# Reshaping a nanobody against an Oscillospiraceae isochorismatase

The target is an isochorismatase from Oscillospiraceae, possibly one domain of a larger protein. The site is mostly loops with some helix, and mixes hydrophobic and polar side chains.

Target sequence: MPDHNALLVIELQNDFLWEQRKEKFPYPTEALIQAVNAEIDARSADGWDVIYIAQIFPDTPSNHIIFDFCIEGTEGAKLYSGLHVASELYFEKNVADTFLAKDFAAFMEQQGYSHIELCGTDEAGSIAATAKGALKTGAAVSIRKNCVASRFPANKLAPIRYELKTLGVQYV

Starting nanobody: QVQLQESGGGLVQPGGSLRLSCAASGSTLSDYINGWYRQPPGKQREWVATIMDYFGEFYADSVKGRFAISRDNAKNTVYLQMNDLKPEDTAVYYCNAKINNEESWGQGTQVTVSS

This is the structural model for those sequences.
Amino acid sequence: MPDHNALLVIELQNDFLWEQRKEKFPYPTEALIQAVNAEIDARSADGWDVIYIAQIFPDTPSNHIIFDFCIEGTEGAKLYSGLHVASELYFEKNVADTFLAKDFAAFMEQQGYSHIELCGTDEAGSIAATAKGALKTGAAVSIRKNCVASRFPANKLAPIRYELKTLGVQYV
Amino acid sequence: QVQLQESGGGLVQPGGSLRLSCAASGSTLSDYINGWYRQPPGKQREWVATIMDYFGEFYADSVKGRFAISRDNAKNTVYLQMNDLKPEDTAVYYCNAKINNEESWGQGTQVTVSS
Repeated sequence: MPDHNALLVIELQNDFLWEQRKEKFPYPTEALIQAVNAEIDARSADGWDVIYIAQIFPDTPSNHIIFDFCIEGTEGAKLYSGLHVASELYFEKNVADTFLAKDFAAFMEQQGYSHIELCGTDEAGSIAATAKGALKTGAAVSIRKNCVASRFPANKLAPIRYELKTLGVQYV
Repeated sequence: QVQLQESGGGLVQPGGSLRLSCAASGSTLSDYINGWYRQPPGKQREWVATIMDYFGEFYADSVKGRFAISRDNAKNTVYLQMNDLKPEDTAVYYCNAKINNEESWGQGTQVTVSS
């Protein structure tokens, strides 16, 4: 079959990227979004599927108490307004590894992508967990270096990157 | 399906400490949102603490600074360290694990804080 490739755009939501969130989520919003938008445009022009993945906690009384971010139906849970939207492919998750979300896993199995590239946040969190999940599909897996960000220091990131590279994830 | 078993409850004097354990089998706890809840006598179950990989630890206001949730991935076990215990902390304590809007619960362990 011809190459069938996907770009996963992970957790680029207002609660992680707004200026007022920087104390908890110190991501470099402007630079990150600029890089990710360029990657979205390039991969879309190449015929890749662009798939958006959001961290979403159900709107329940206990979740409002437990979590102060990514609650279903809130403005904070929405994709960042400056993010380019190249498709309607959108999936929600409430744990780090996206492949544990049943609807996403079923969709990815049906599509049978030969290459999966990841971008977004957090490189040490949902990106790392989802990259490991993607490897189990048999696809080639890459992470675009300038299209990821982390709130963790380099000494926490280094072993995670080493593990991913050892498992076969390419940093490009 | 993850199976959860709490331990470590008991009778303690005010100001004392206890450490609750929640051992899991059947699945890896780090794939889940892990939490502790409690049901005081004659009251509804209430949230105490949550740990979620990469997002950190969360606490009810009534226990902040006194309780600490943690997880040992090698032992597949979640802990609740309870310090400076008060009579109002008396409850059955339950651990849970959540994924895909599904919850698994332990059987509970009794904590009684009494002089």

All structures and outcomes here are computed, with each substitution judged by prediction and nothing measured. Numbering is sequential along each chain, not an antibody scheme. Each round modifies the parent, the best design so far, and is compared with it.

## Round 1

Met52Asp + Phe55Gly, both in CDR2, ranks lower than the starting design and cannot be placed reliably. In the parent, Met52 lies against target Phe57 and Val95, and Phe55 against target Phe16, Gln55 and Phe69. Adding a charge and deleting a ring probably suit these greasy surroundings poorly, though their effects cannot be separated.

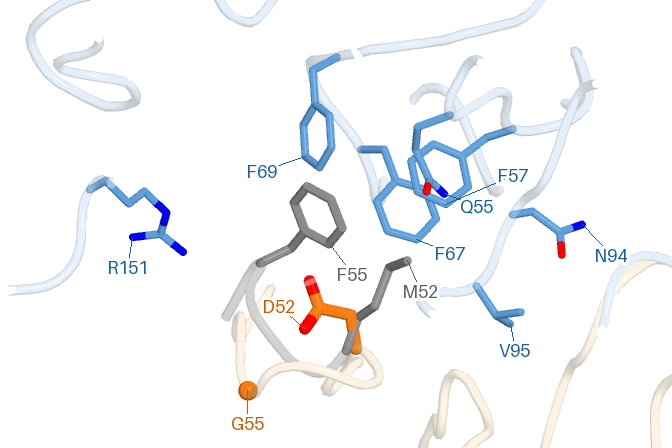
Met52Asp + Phe55Gly laid onto the parent's pose near target Phe57, Phe69 and Val95, with old side chains gray, new ones orange and target residues blue. The close-ups each come from a single predicted structure, whose polar contacts are dashed; a bond that most other predictions lack is treated as absent in the text.

## Round 2

Asn100Gly + Asn101Tyr, in CDR3, ranks higher and becomes the parent. The asparagines had hydrogen-bonded to the target's Leu100 backbone and Asn94, respectively. Now the Gly100 backbone bonds to Asn94, while Tyr101 meets target Pro58 and Thr60 and hydrogen-bonds to Glu72. Together these seem to outweigh losing binder Ile99's contact with target Leu100 and binder Glu102's salt bridge to target Lys102.

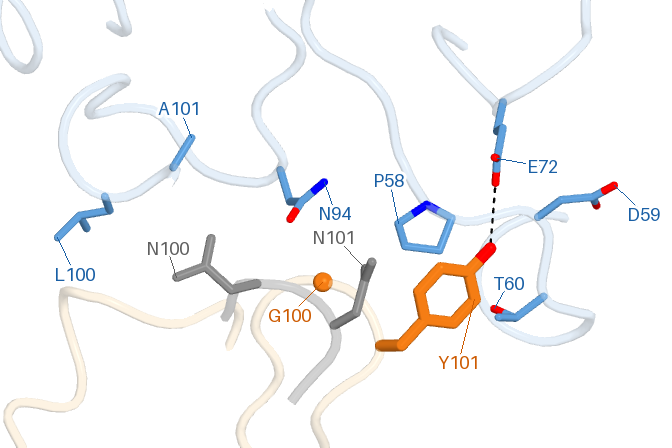
Asn100Gly + Asn101Tyr with target Pro58, Thr60, Glu72 and Asn94.

## Round 3

With Asp31Tyr + Ile33Arg in CDR1, the design ranks far lower and has no dependable pose. Asp31 had rested against target Leu100, and Ile33 against target Phe57 and Phe67. A long, charged arginine may fit badly there, but the bulky tyrosine could also be responsible.

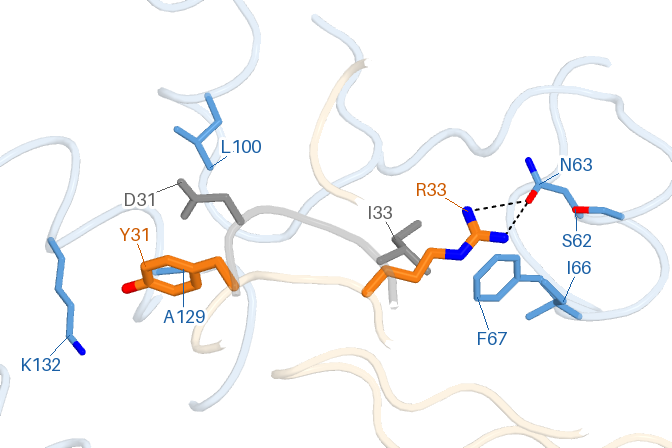
Asp31Tyr + Ile33Arg with target Phe67 and Leu100.

## Round 4

Asp31Glu + Asp53Thr also ranks far lower, again without a trustworthy placement. The CDR1 substitution only lengthens the acid beside target Leu100, and Asp53 in CDR2 merely grazed target Ala96. These contacts do not explain so large a drop.

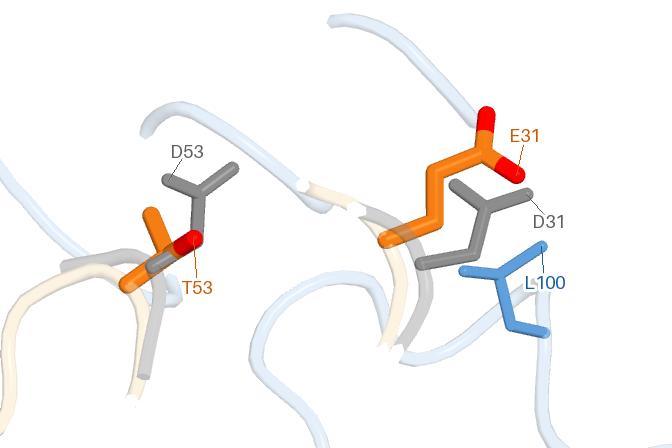
Asp31Glu + Asp53Thr with target Leu100.

## Round 5

Ile99Val + Tyr101Gly, in CDR3, ranks lower. Valine keeps the isoleucine's contact with target Val95, but glycine gives up the tyrosine's contacts with target Pro58, Thr60 and Glu72. Binder Lys98 also loses a hydrogen bond to target Asn63. The loop plausibly suffers from shedding contacts while gaining none.

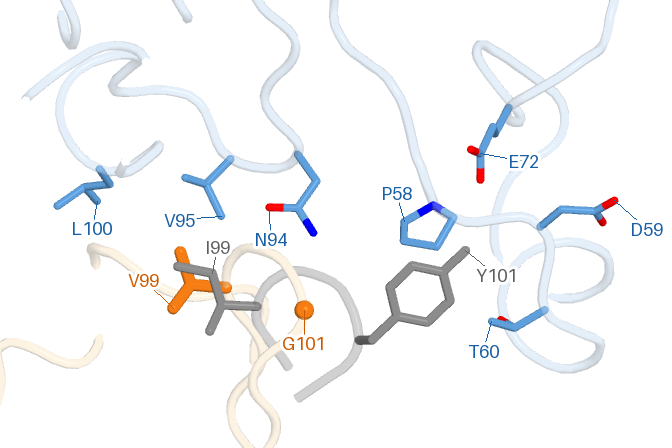
Ile99Val + Tyr101Gly with target Pro58, Glu72 and Val95.

## Round 6

Ile33Leu + Tyr101Trp ranks far below the parent. Leu33 keeps target Phe67 but loses Phe57, and Trp101, lacking the tyrosine hydroxyl, retains only target Pro58. Binder Lys98 loses its hydrogen bond too. Binder Ile99 regains target Leu100 and binder Glu102 its salt bridge, apparently without compensating.

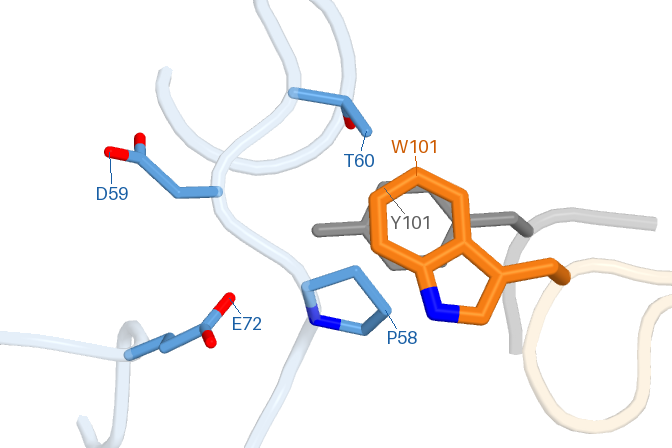
Tyr101Trp with target Pro58, Thr60 and Glu72.

## Round 7

Met52Glu + Tyr101Asp ranks far lower, and its position on the target is uncertain. Glutamate replaces a methionine nestled among target Phe57, Phe67 and Val95, while aspartate replaces the hydrogen-bond partner of target Glu72, itself an acid. Both acids tried at binder position 52 accompany a lost pose, suggesting a nonpolar preference, though neither came alone.

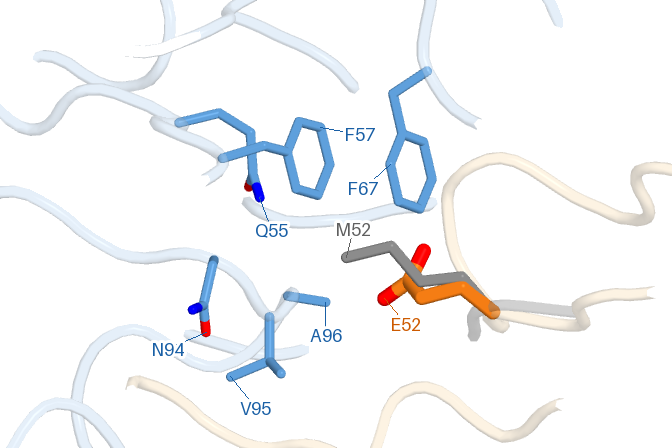
Met52Glu with target Phe57, Phe67 and Val95.

## Round 8

The pair Asp53Glu + Tyr101Val ranks lower. Glu53 skims target Ala96 just as the aspartate did. Val101 only brushes target Pro58 and cannot hydrogen-bond to Glu72, making it the more visible loss, although the longer acid may contribute.

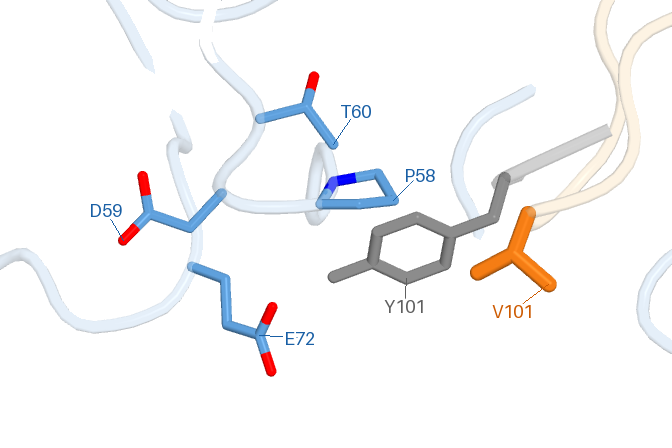
Tyr101Val with target Pro58, Thr60 and Glu72.

## Round 9

Gly100Asp + Tyr101Gln ranks higher and is carried forward. Asp100 keeps the backbone hydrogen bond to target Asn94 and adds a bond to the backbone of target Lys102, while binder Ile99 recovers target Leu100.

Gln101 makes no lasting contact, so the tyrosine is dispensable in this setting. Binder Ile33, Met52 and Lys98 also lose target Phe67, Val95 and Asn63, respectively. Better anchoring of CDR3 may outweigh these losses, but neither substitution is tested alone.

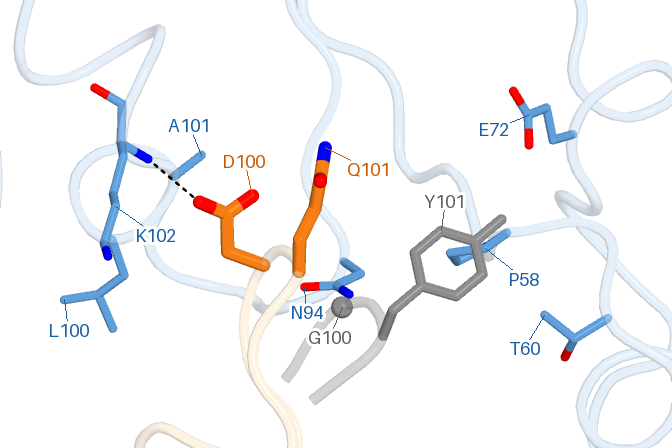
Gly100Asp + Tyr101Gln with target Glu72, Asn94 and Lys102.

## Round 10

For Tyr54Trp + Asp100Gln, the design ranks far lower. Tyr54 in CDR2 had fitted against target Ala96, Ala124 and Gly125, with a backbone hydrogen bond to Arg151. The larger tryptophan picks up target Val95 but loses Ala124 and that bond. Gln100 bonds to the target's Asn94 backbone and touches Ala101, but lets go of Lys102, and binder Ile33 leaves target Phe57. Either larger side chain could be disturbing the fit.

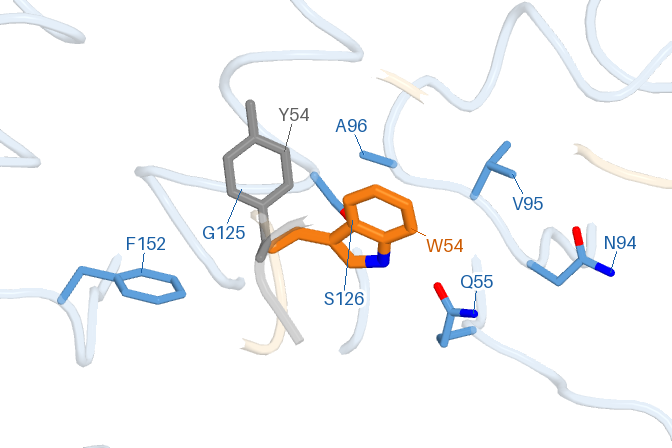
Tyr54Trp with target Val95, Ala96 and Gly125.

## Round 11

Lys98Asp + Glu102Asp, in CDR3, ranks higher, giving a new parent. Lys98 had only glancing contact with target Ser62, Asn63 and Val95, and Asp98 is similarly peripheral, near target Asn94 and Val95. Asp102 forms a salt bridge with target Lys102, as the glutamate could, and binder Gln101 now reaches target Pro58. A more acidic loop may suit the nearby lysine, but the contacts change too little to be sure.

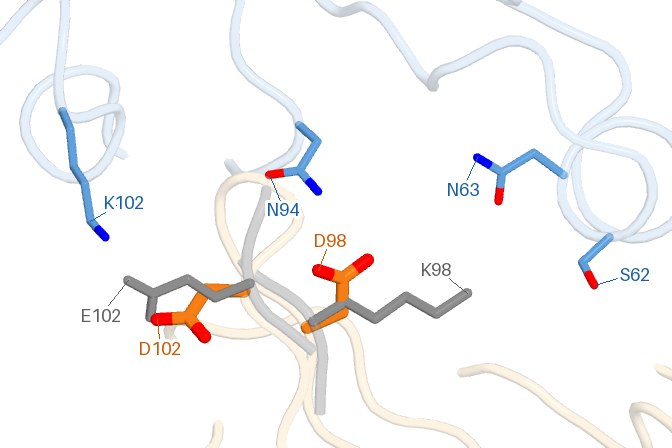
Lys98Asp + Glu102Asp with target Asn63, Asn94 and Lys102.

## Round 12

Tyr32Met + Phe55Lys ranks far lower and yields no convincing pose. Tyr32 in CDR1 scarcely met target Val95, whereas Phe55 sat among target Phe16, Phe25, Gln55 and Phe69. Putting a charge into that aromatic cluster is the likelier cause, though Tyr32 might help shape its own loop.

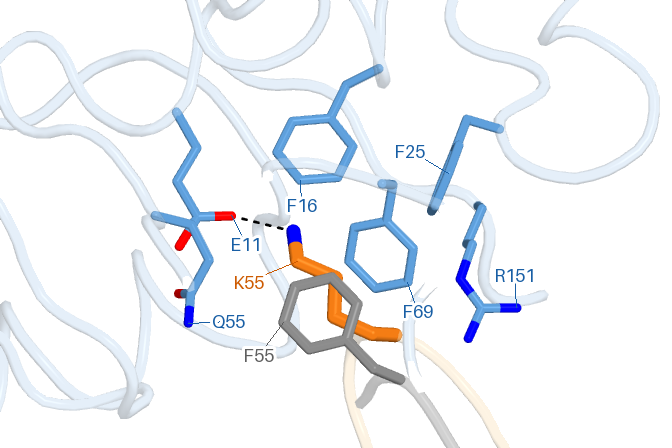
Phe55Lys with target Phe16, Phe25, Gln55 and Phe69.

## Round 13

Asp98Gln + Ile99Asp ranks below the parent. Gln98 holds no consistent contact, and Asp99 trades hydrophobic contact with target Val95 and Leu100 for a backbone hydrogen bond to Asn94. Binder Gln101 shifts from target Pro58 to Lys102, and binder Phe55 loses target Phe25. An acid probably covers that nonpolar patch less well than isoleucine.

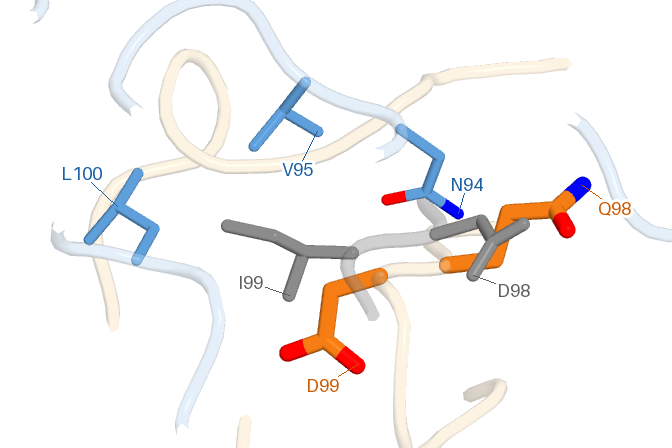
Asp98Gln + Ile99Asp with target Asn94, Val95 and Leu100.

## Round 14

The combination Asp31Thr + Tyr54Ser ranks far lower. Thr31 still touches target Leu100. Ser54 keeps target Gly125 and hydrogen-bonds to Ser126, but gives up Ala96, Ala124 and Arg151. Binder Met52 regains target Val95, while binder Ile33 loses target Phe57 and Asn94. Serine may leave the tyrosine's space underfilled, although every variant at binder position 31 has also fallen sharply.

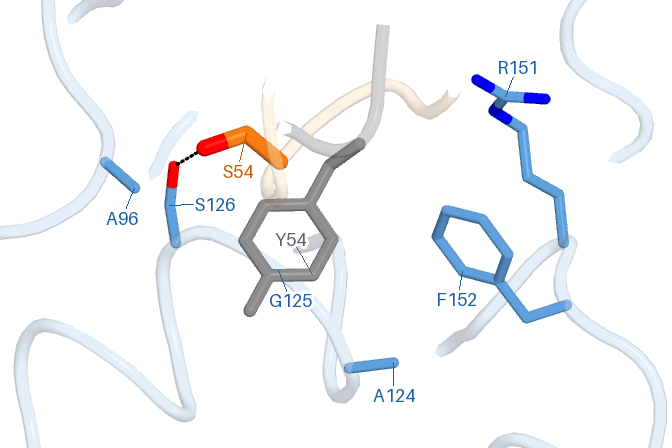
Tyr54Ser with target Ala96, Ala124, Ser126 and Arg151.

## Round 15

Phe55Ile + Phe58Ile, in CDR2, ranks far lower. Of the phenylalanine's partners, Ile55 keeps only target Phe69. Phe58 had lain against target Ile66, Phe67 and Phe69, but Ile58 just skims the first two. Binder Tyr54 loses target Ala124, while binder Ile33 regains target Phe67. Hydrophobicity alone seems insufficient without the reach of flat rings.

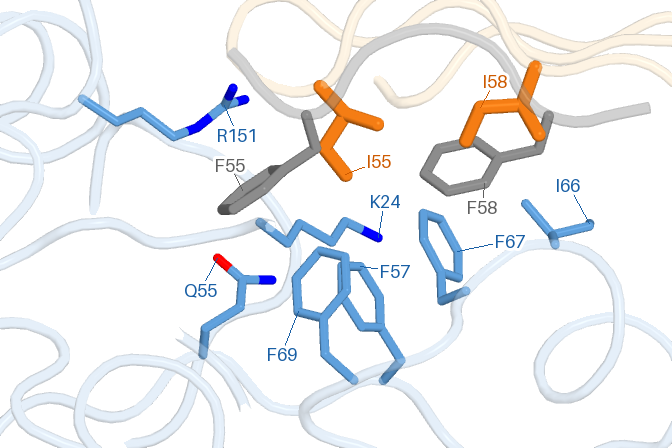
Phe55Ile + Phe58Ile with target Ile66, Phe67 and Phe69.

## What this target wants from a binder

The best design comes from round 11 and carries Lys98Asp + Asn100Asp + Asn101Gln + Glu102Asp relative to the start. It ranks far higher than the starting nanobody, with a predicted interface of moderate confidence.

Final sequence: QVQLQESGGGLVQPGGSLRLSCAASGSTLSDYINGWYRQPPGKQREWVATIMDYFGEFYADSVKGRFAISRDNAKNTVYLQMNDLKPEDTAVYYCNADIDQDESWGQGTQVTVSS

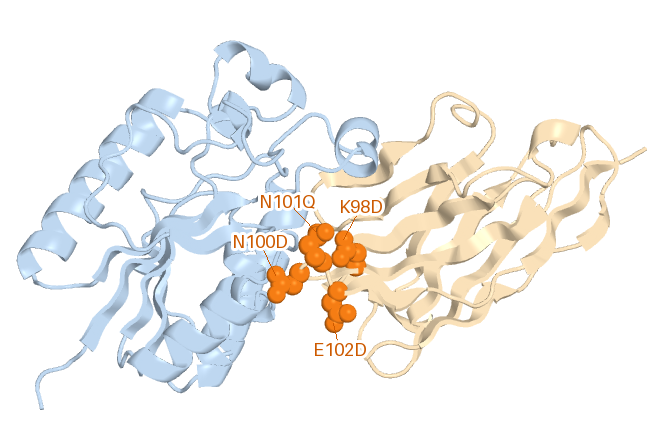
The final complex, with the target pale blue, the binder pale orange and side chains that differ from the start as orange spheres.

The predictions favor keeping an aromatic CDR2: Phe55 and Phe58 against the target's phenylalanine-rich surface, and Tyr54 beside target Ala96, Ala124 and Gly125. Nonpolar binder Ile33 and Met52 cover target Phe57, and binder Ile99 covers target Val95 and Leu100. Binder Trp47 and Thr50, never varied, meet target Ile66.

In CDR3, they favor short acids: Asp100 bonding to target Asn94 and Lys102, Asp102 pairing with that lysine, and Asp98 at the edge. Binder position 101 needs no ring in this setting.

They disfavor charge at binder positions 33, 52, 55 and 99, resizing the CDR2 rings, and replacing binder Asp31. Because substitutions always came in pairs, each single-position preference remains an inference.